User: The target is a bacterial DUF3837 domain-containing protein.

Target sequence: MAVQDDHMIRNIQDVGRLIAKLLLHEQQPNYKLPEKEADYTEADRLFATIMKLAEEGKINEAENELYMGMVEDDVDYLELALTFYLYLNDMDGDFLDDNGYSREEVLEGMKDLASDWGVTGLEAF

Starting nanobody, numbered sequentially like the target: DVQLVESGGGLVQAGGSLRLSCAASGFTYSDYLMYWGRQAPGKGREWVSGIFLKSGRTNYASSVKGRFTISRDNAKNTLYLQMNNLKPEDTALYYCARRVAIEPGTVKNYWGQGTQVTVSS

Predicted starting complex, target first:
């Protein structure tokens, strides 16, 4: 792993933890699905959809579905979005690149999400 | 108060081109995203292309990459979609959408009524 990629991986993790502390009052984002599909909310169905797309390497499609399905002012959607971006950050840079995405886009997606929810001051990350 | 008005749709032969416009108006505190979606009869809404306004990043649905180009004229507050090499499966109501803050901490999605694109074989 290149030194610059490792640094960006940590920056993204730090941004995710900061947003979770400020807006979710948690140490880090941790969205989890109910064990039974019968208990799924609309947020759960969106999360399941975007995670499946990301696992299949359809990363841009997953991000597009996230933004089309996200509900304003609902912190469940903030948490699932942060969990999604941190999942992408766990992927190899080569896997992201091979699928038309990049680690830079993970960082920018996190910053865009934070701005949507009123968090400022992340430009240095 | 925020409004989006689409134009430029129509009937076109397969292989043809159209340019869609979306005029945006109304005051916003901050702009985050402008995008084109589409909805074909009997189908759900589908992302076509968007611009993330803070970063300038654009993205495209895989079905339109290489054929469609999104752009924005900041001075006119207008979003464009250049659609080339159109196919019958591109037939849909095309709408633009805008994710903006109307006040600090208050984010809203707005969309227009759409403009119809029909591609004949």

Model: Every structure and effect on binding described here is computed, not measured.

User: The nanobody's Tyr32 rests against target Ser115 and Asp116, its Phe52 against target Tyr67 and Asp112, and its Asn59 hydrogen-bonds to target Asn64. Are Y32N, F52Y and N59A together likely to strengthen binding?

Model: No, they probably weaken it greatly. No reliable pose emerges, and no single swap can be blamed.

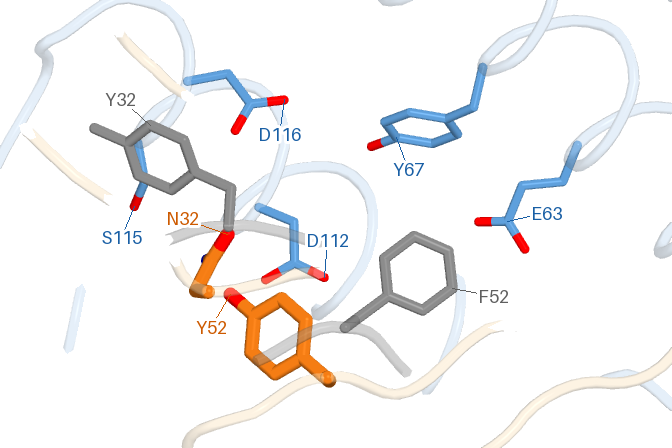
F52Y and Y32N are overlaid on the earlier pose near target Tyr67, Asp112 and Asp116, with old side chains gray, new ones orange and target residues blue. The close-ups each come from a single predicted structure, whose polar contacts are dashed; the text goes by what most predictions agree on, which may be fewer bonds.

User: Arg57, in CDR2, forms salt bridges with target Glu63, Glu105 and Asp112. Is R57N a downgrade from the start?

Model: Yes, a large predicted downgrade, with no dependable pose. Neutral asparagine presumably cannot replace a long, positive side chain in this acidic patch.

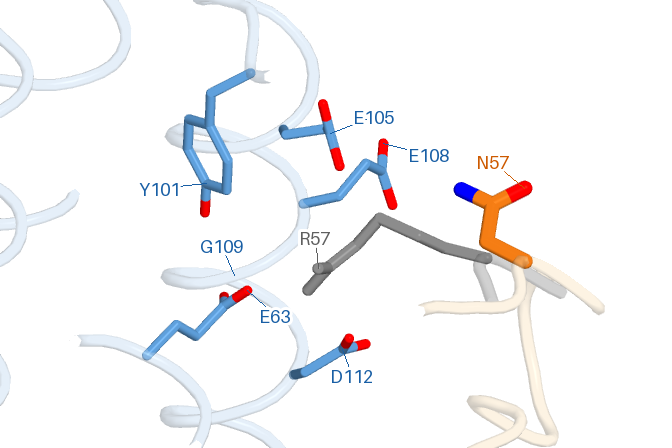
R57N is overlaid on the earlier pose near target Glu63, Glu105 and Asp112.

User: Is complex formation favoured or disfavoured by Y32R, at the CDR1 tyrosine touching target Ser115 and Asp116?

Model: Neither; the prediction is about the same, so the start stays. Arginine hydrogen-bonds to the target's Ser115 backbone and pairs with its Asp116, perhaps just offsetting the lost packing.

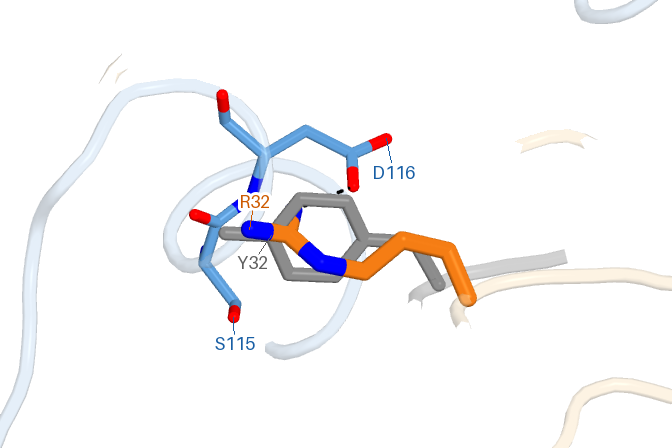
Y32R is shown beside target Ser115 and Asp116.

User: Is R57G, which removes the arginine bridging the target's acidic patch, likely to strengthen binding?

Model: No, it probably weakens it. The pose is uncertain, but lost charge pairing is again the likely cause.

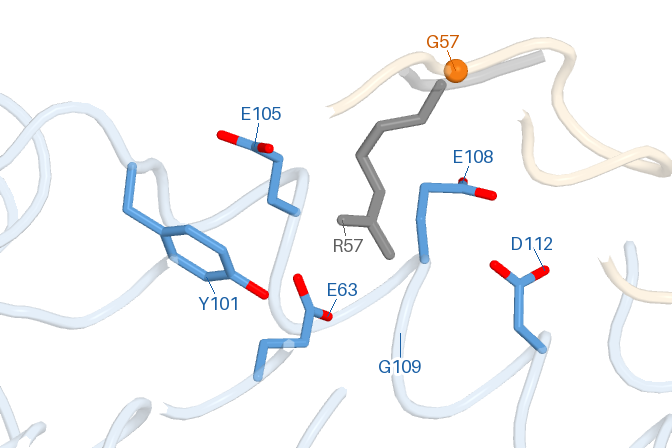
R57G is superimposed on the earlier pose beside target Glu63, Glu105 and Asp112.

User: The nanobody's Ser55 grazes target Glu108 and Asp112, while its Asn59 and Asn109 hydrogen-bond to target Asn64 and Glu72, respectively. Is the variant with S55Y, N59L and N109S a downgrade?

Model: No, a predicted upgrade, and it becomes the best design so far. Tyr55 meets target Lys111, Leu59 lies against target Glu63 and Tyr67, and Ser109 keeps the bonds to target Glu72.

The pose shifts, adding a salt bridge from nanobody Lys54 to target Glu123, a backbone hydrogen bond from Tyr60 to target Asn64, and packing of Ala101 on target Trp117. Nanobody Ser62 and Val107 lose target Glu61 and Asp116, respectively. No one swap can take the credit.

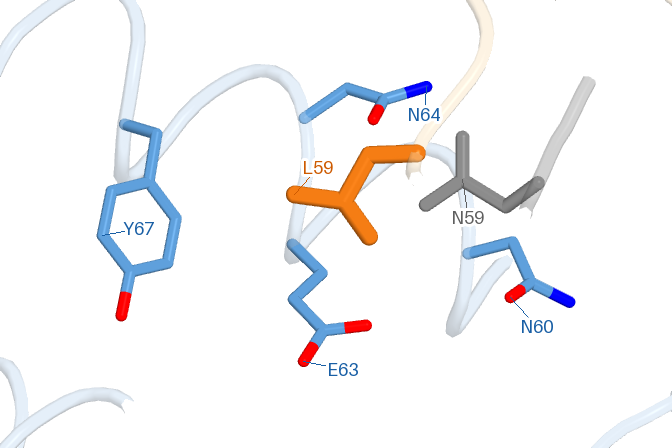
N59L is shown with target Glu63, Asn64 and Tyr67.

User: In that design, nanobody Phe52 touches target Tyr67 and Asp112. Is complex formation favoured or disfavoured by F52H?

Model: Disfavoured, by prediction. Histidine keeps both contacts and hydrogen-bonds to target Tyr67, but nanobody Arg99 loses its packing on target Glu72 and its salt bridge to target Asp116. The site may prefer a nonpolar ring.

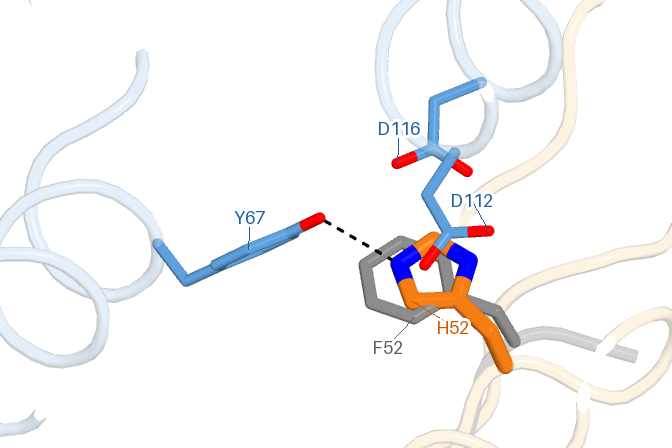
F52H appears among target Tyr67, Asp112 and Asp116.

User: Asp31, in CDR1, only brushes target Ser115. Is D31A likely to strengthen binding?

Model: No, it probably weakens it. Alanine makes no lasting contact, and the pose moves. Packing grows around target Met68 and Asp116, but nanobody Phe52, Lys54 and Tyr60 lose their links to target Asp112, Glu123 and Asn64, suggesting an indirect effect.

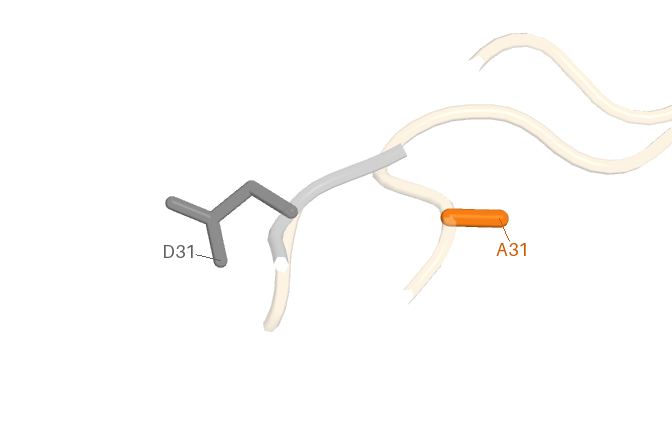
D31A is shown with the old binder laid onto the new pose.

User: Leu59, in CDR2, lies against target Glu63 and Tyr67. Is L59R a downgrade from the best design so far?

Model: Yes, a steep predicted downgrade, without a trustworthy pose. Despite the nearby acids, arginine may be too long here.

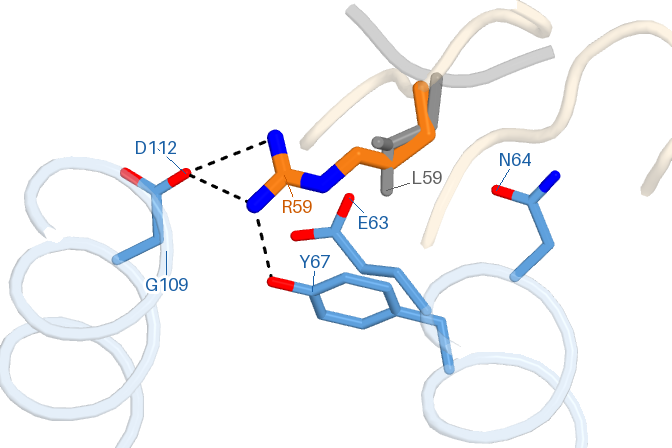
L59R is shown near target Glu63, Asn64 and Tyr67.

User: Gly105, in CDR3, hydrogen-bonds backbone to backbone with target Trp117. Does G105Y favour or disfavour complex formation?

Model: It is predicted to disfavour it strongly. No clear pose emerges; a bulky ring plausibly keeps the backbones apart.

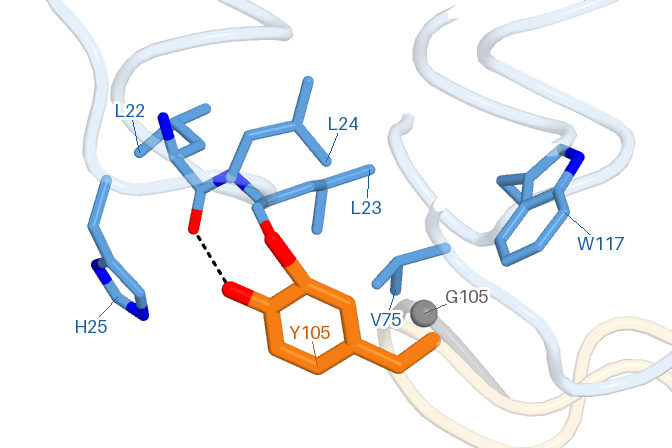
G105Y appears near target Leu23, Val75 and Trp117.

User: Is L59A, trimming the leucine that touches target Glu63 and Tyr67, likely to strengthen binding?

Model: No, it probably weakens it sharply. The placement is unreliable, and alanine may offer too little, with neither leucine's bulk nor asparagine's hydrogen bond.

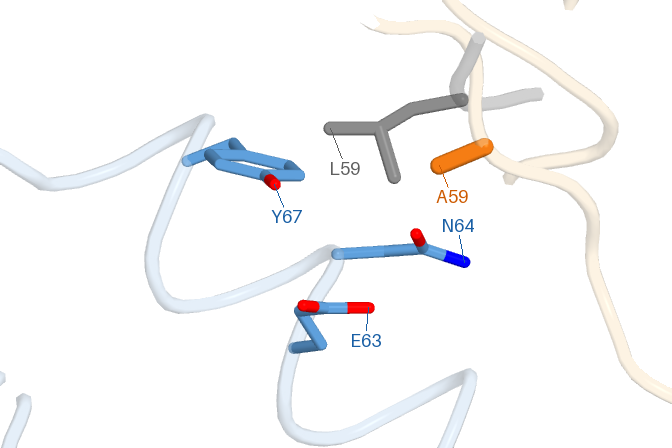
L59A is shown beside target Glu63, Asn64 and Tyr67.

User: In the best design so far, nanobody Tyr32 has no stable target contact. Should Y32G be considered a downgrade?

Model: No, a large predicted upgrade, and it is carried forward. Glycine makes no steady contact either, though framework Trp47 gains packing on target Tyr67. Removing an idle ring may let the nanobody settle better, but the contacts hardly explain so large a gain.

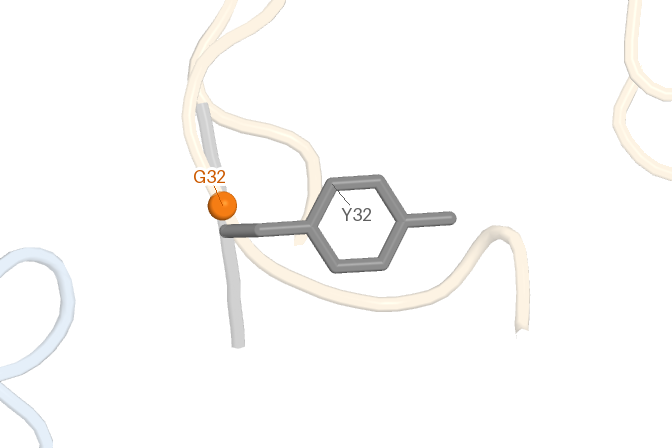
Y32G is shown with no target residue close enough to draw.

User: The nanobody's Tyr55 now touches target Lys111, its Leu59 touches target Glu63, and its Lys108 skims target Glu72. Is complex formation favoured or disfavoured by Y55S, L59A and K108Y together?

Model: Disfavoured, as modelled. In a different pose, Ser55 touches target Asp112 and hydrogen-bonds to target Asp116, Ala59 meets target Asn64, Tyr67 and Met68, and Tyr108 finds no steady partner. The swaps' separate effects are unresolved.

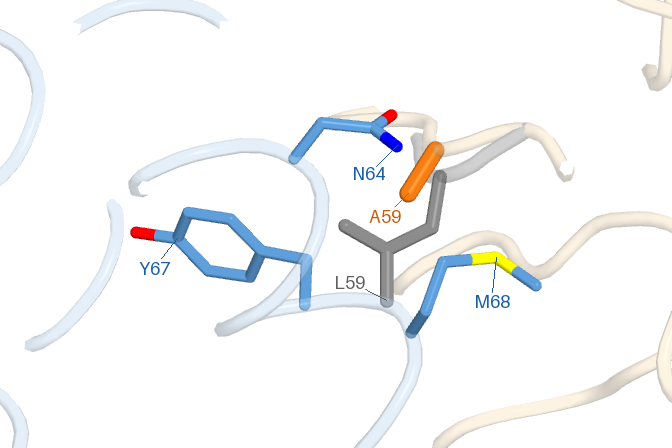
L59A appears near target Asn64, Tyr67 and Met68, with the old binder laid onto the new pose.

User: Nanobody Arg57 now forms salt bridges with target Glu63 and Asp112 and leans on target Glu108. Is R57N likely to strengthen binding in this setting?

Model: No, it probably weakens it greatly. Asparagine manages only a hydrogen bond to target Asp112, again suggesting that charge and reach matter.

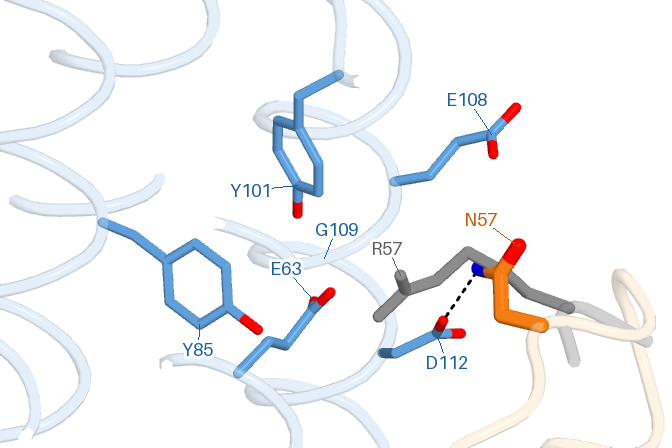
R57N is shown among target Glu63, Glu108 and Asp112.

User: In CDR3, Arg99 hydrogen-bonds to the target's Met70 backbone, touches its Glu72 and forms a salt bridge with its Asp116. Val100 grazes target Asp116, and Val107 rests on target Glu72 and Trp117. Is combining R99W, V100Y and V107R a downgrade?

Model: Yes, a severe one by prediction, with no convincing pose. A lost salt bridge or crowding could be responsible, but no swap is isolated.

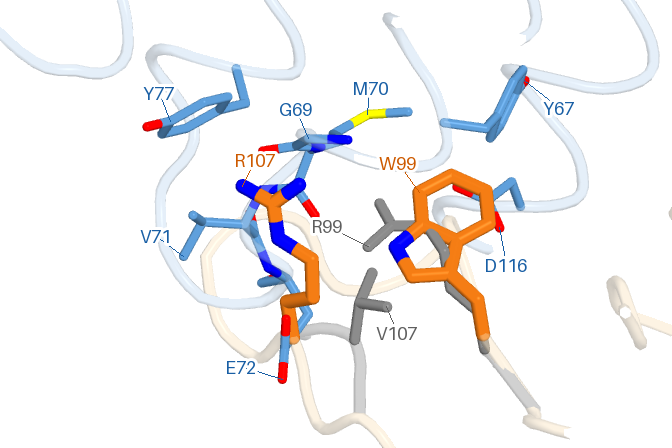
R99W and V107R are overlaid on the earlier pose near target Met70, Glu72 and Asp116.

User: Nanobody Leu59 contacts target Glu63. Is complex formation favoured or disfavoured by L59N?

Model: Favoured, in the prediction, so the swap is kept. The restored asparagine hydrogen-bonds to target Asn64, and nanobody Lys54 gains contact with target Ser115. Nanobody Tyr60 loses its backbone bond, and nanobody Arg99 its packing on target Asp116. An amide seems to suit this polar spot, so the earlier triple swap may have helped despite its leucine.

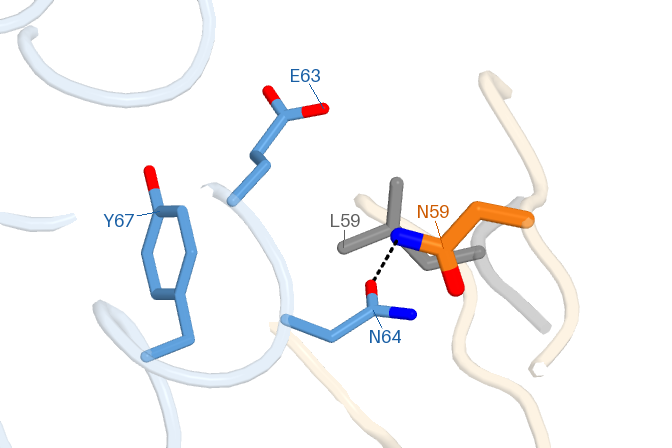
L59N is shown beside target Glu63, Asn64 and Tyr67.

User: Which design is best overall?

Model: That variant, which differs from the start by Y32G, S55Y and N109S. It is predicted to bind far better, with a confidently modelled interface.

Final sequence: DVQLVESGGGLVQAGGSLRLSCAASGFTYSDGLMYWGRQAPGKGREWVSGIFLKYGRTNYASSVKGRFTISRDNAKNTLYLQMNNLKPEDTALYYCARRVAIEPGTVKSYWGQGTQVTVSS

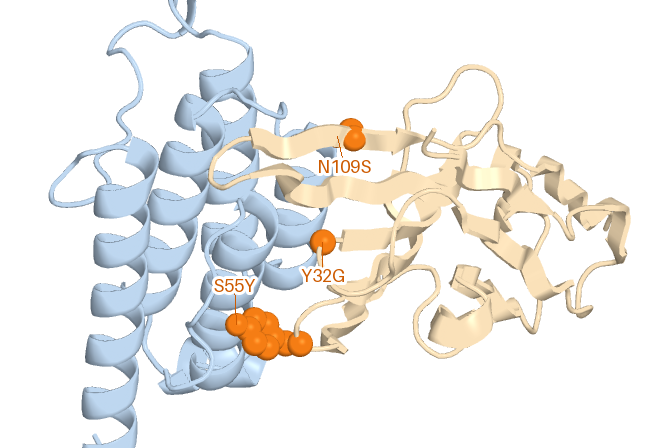
The whole final complex shows the target in pale blue and the nanobody in pale orange, with side chains that differ from the start as orange spheres.

User: What does this target want from a binder?

Model: The predictions favour a long, positive side chain at nanobody position 57, facing target Glu63 and Asp112. They prefer phenylalanine to histidine at 52, against target Tyr67, and asparagine at 59, bonding to target Asn64. Glycine is favoured at nanobody position 105, where the backbone meets target Trp117, and at 32, apparently indirectly.

The modelled interface also draws on salt bridges from nanobody Arg99 and Lys54 to target Asp116 and Glu123. Nanobody Trp47, Tyr55 and Val107 pack on target Met68, Lys111 and Trp117, respectively, and nanobody Ser109 hydrogen-bonds to target Glu72, though no variant isolates these contributions.

The predictions argue against removing the nanobody's charge at 57, placing alanine or arginine at 59, adding bulk at 105, or enlarging 99, 100 and 107 together. Even trimming its Asp31, which scarcely reaches the target, carries a predicted cost.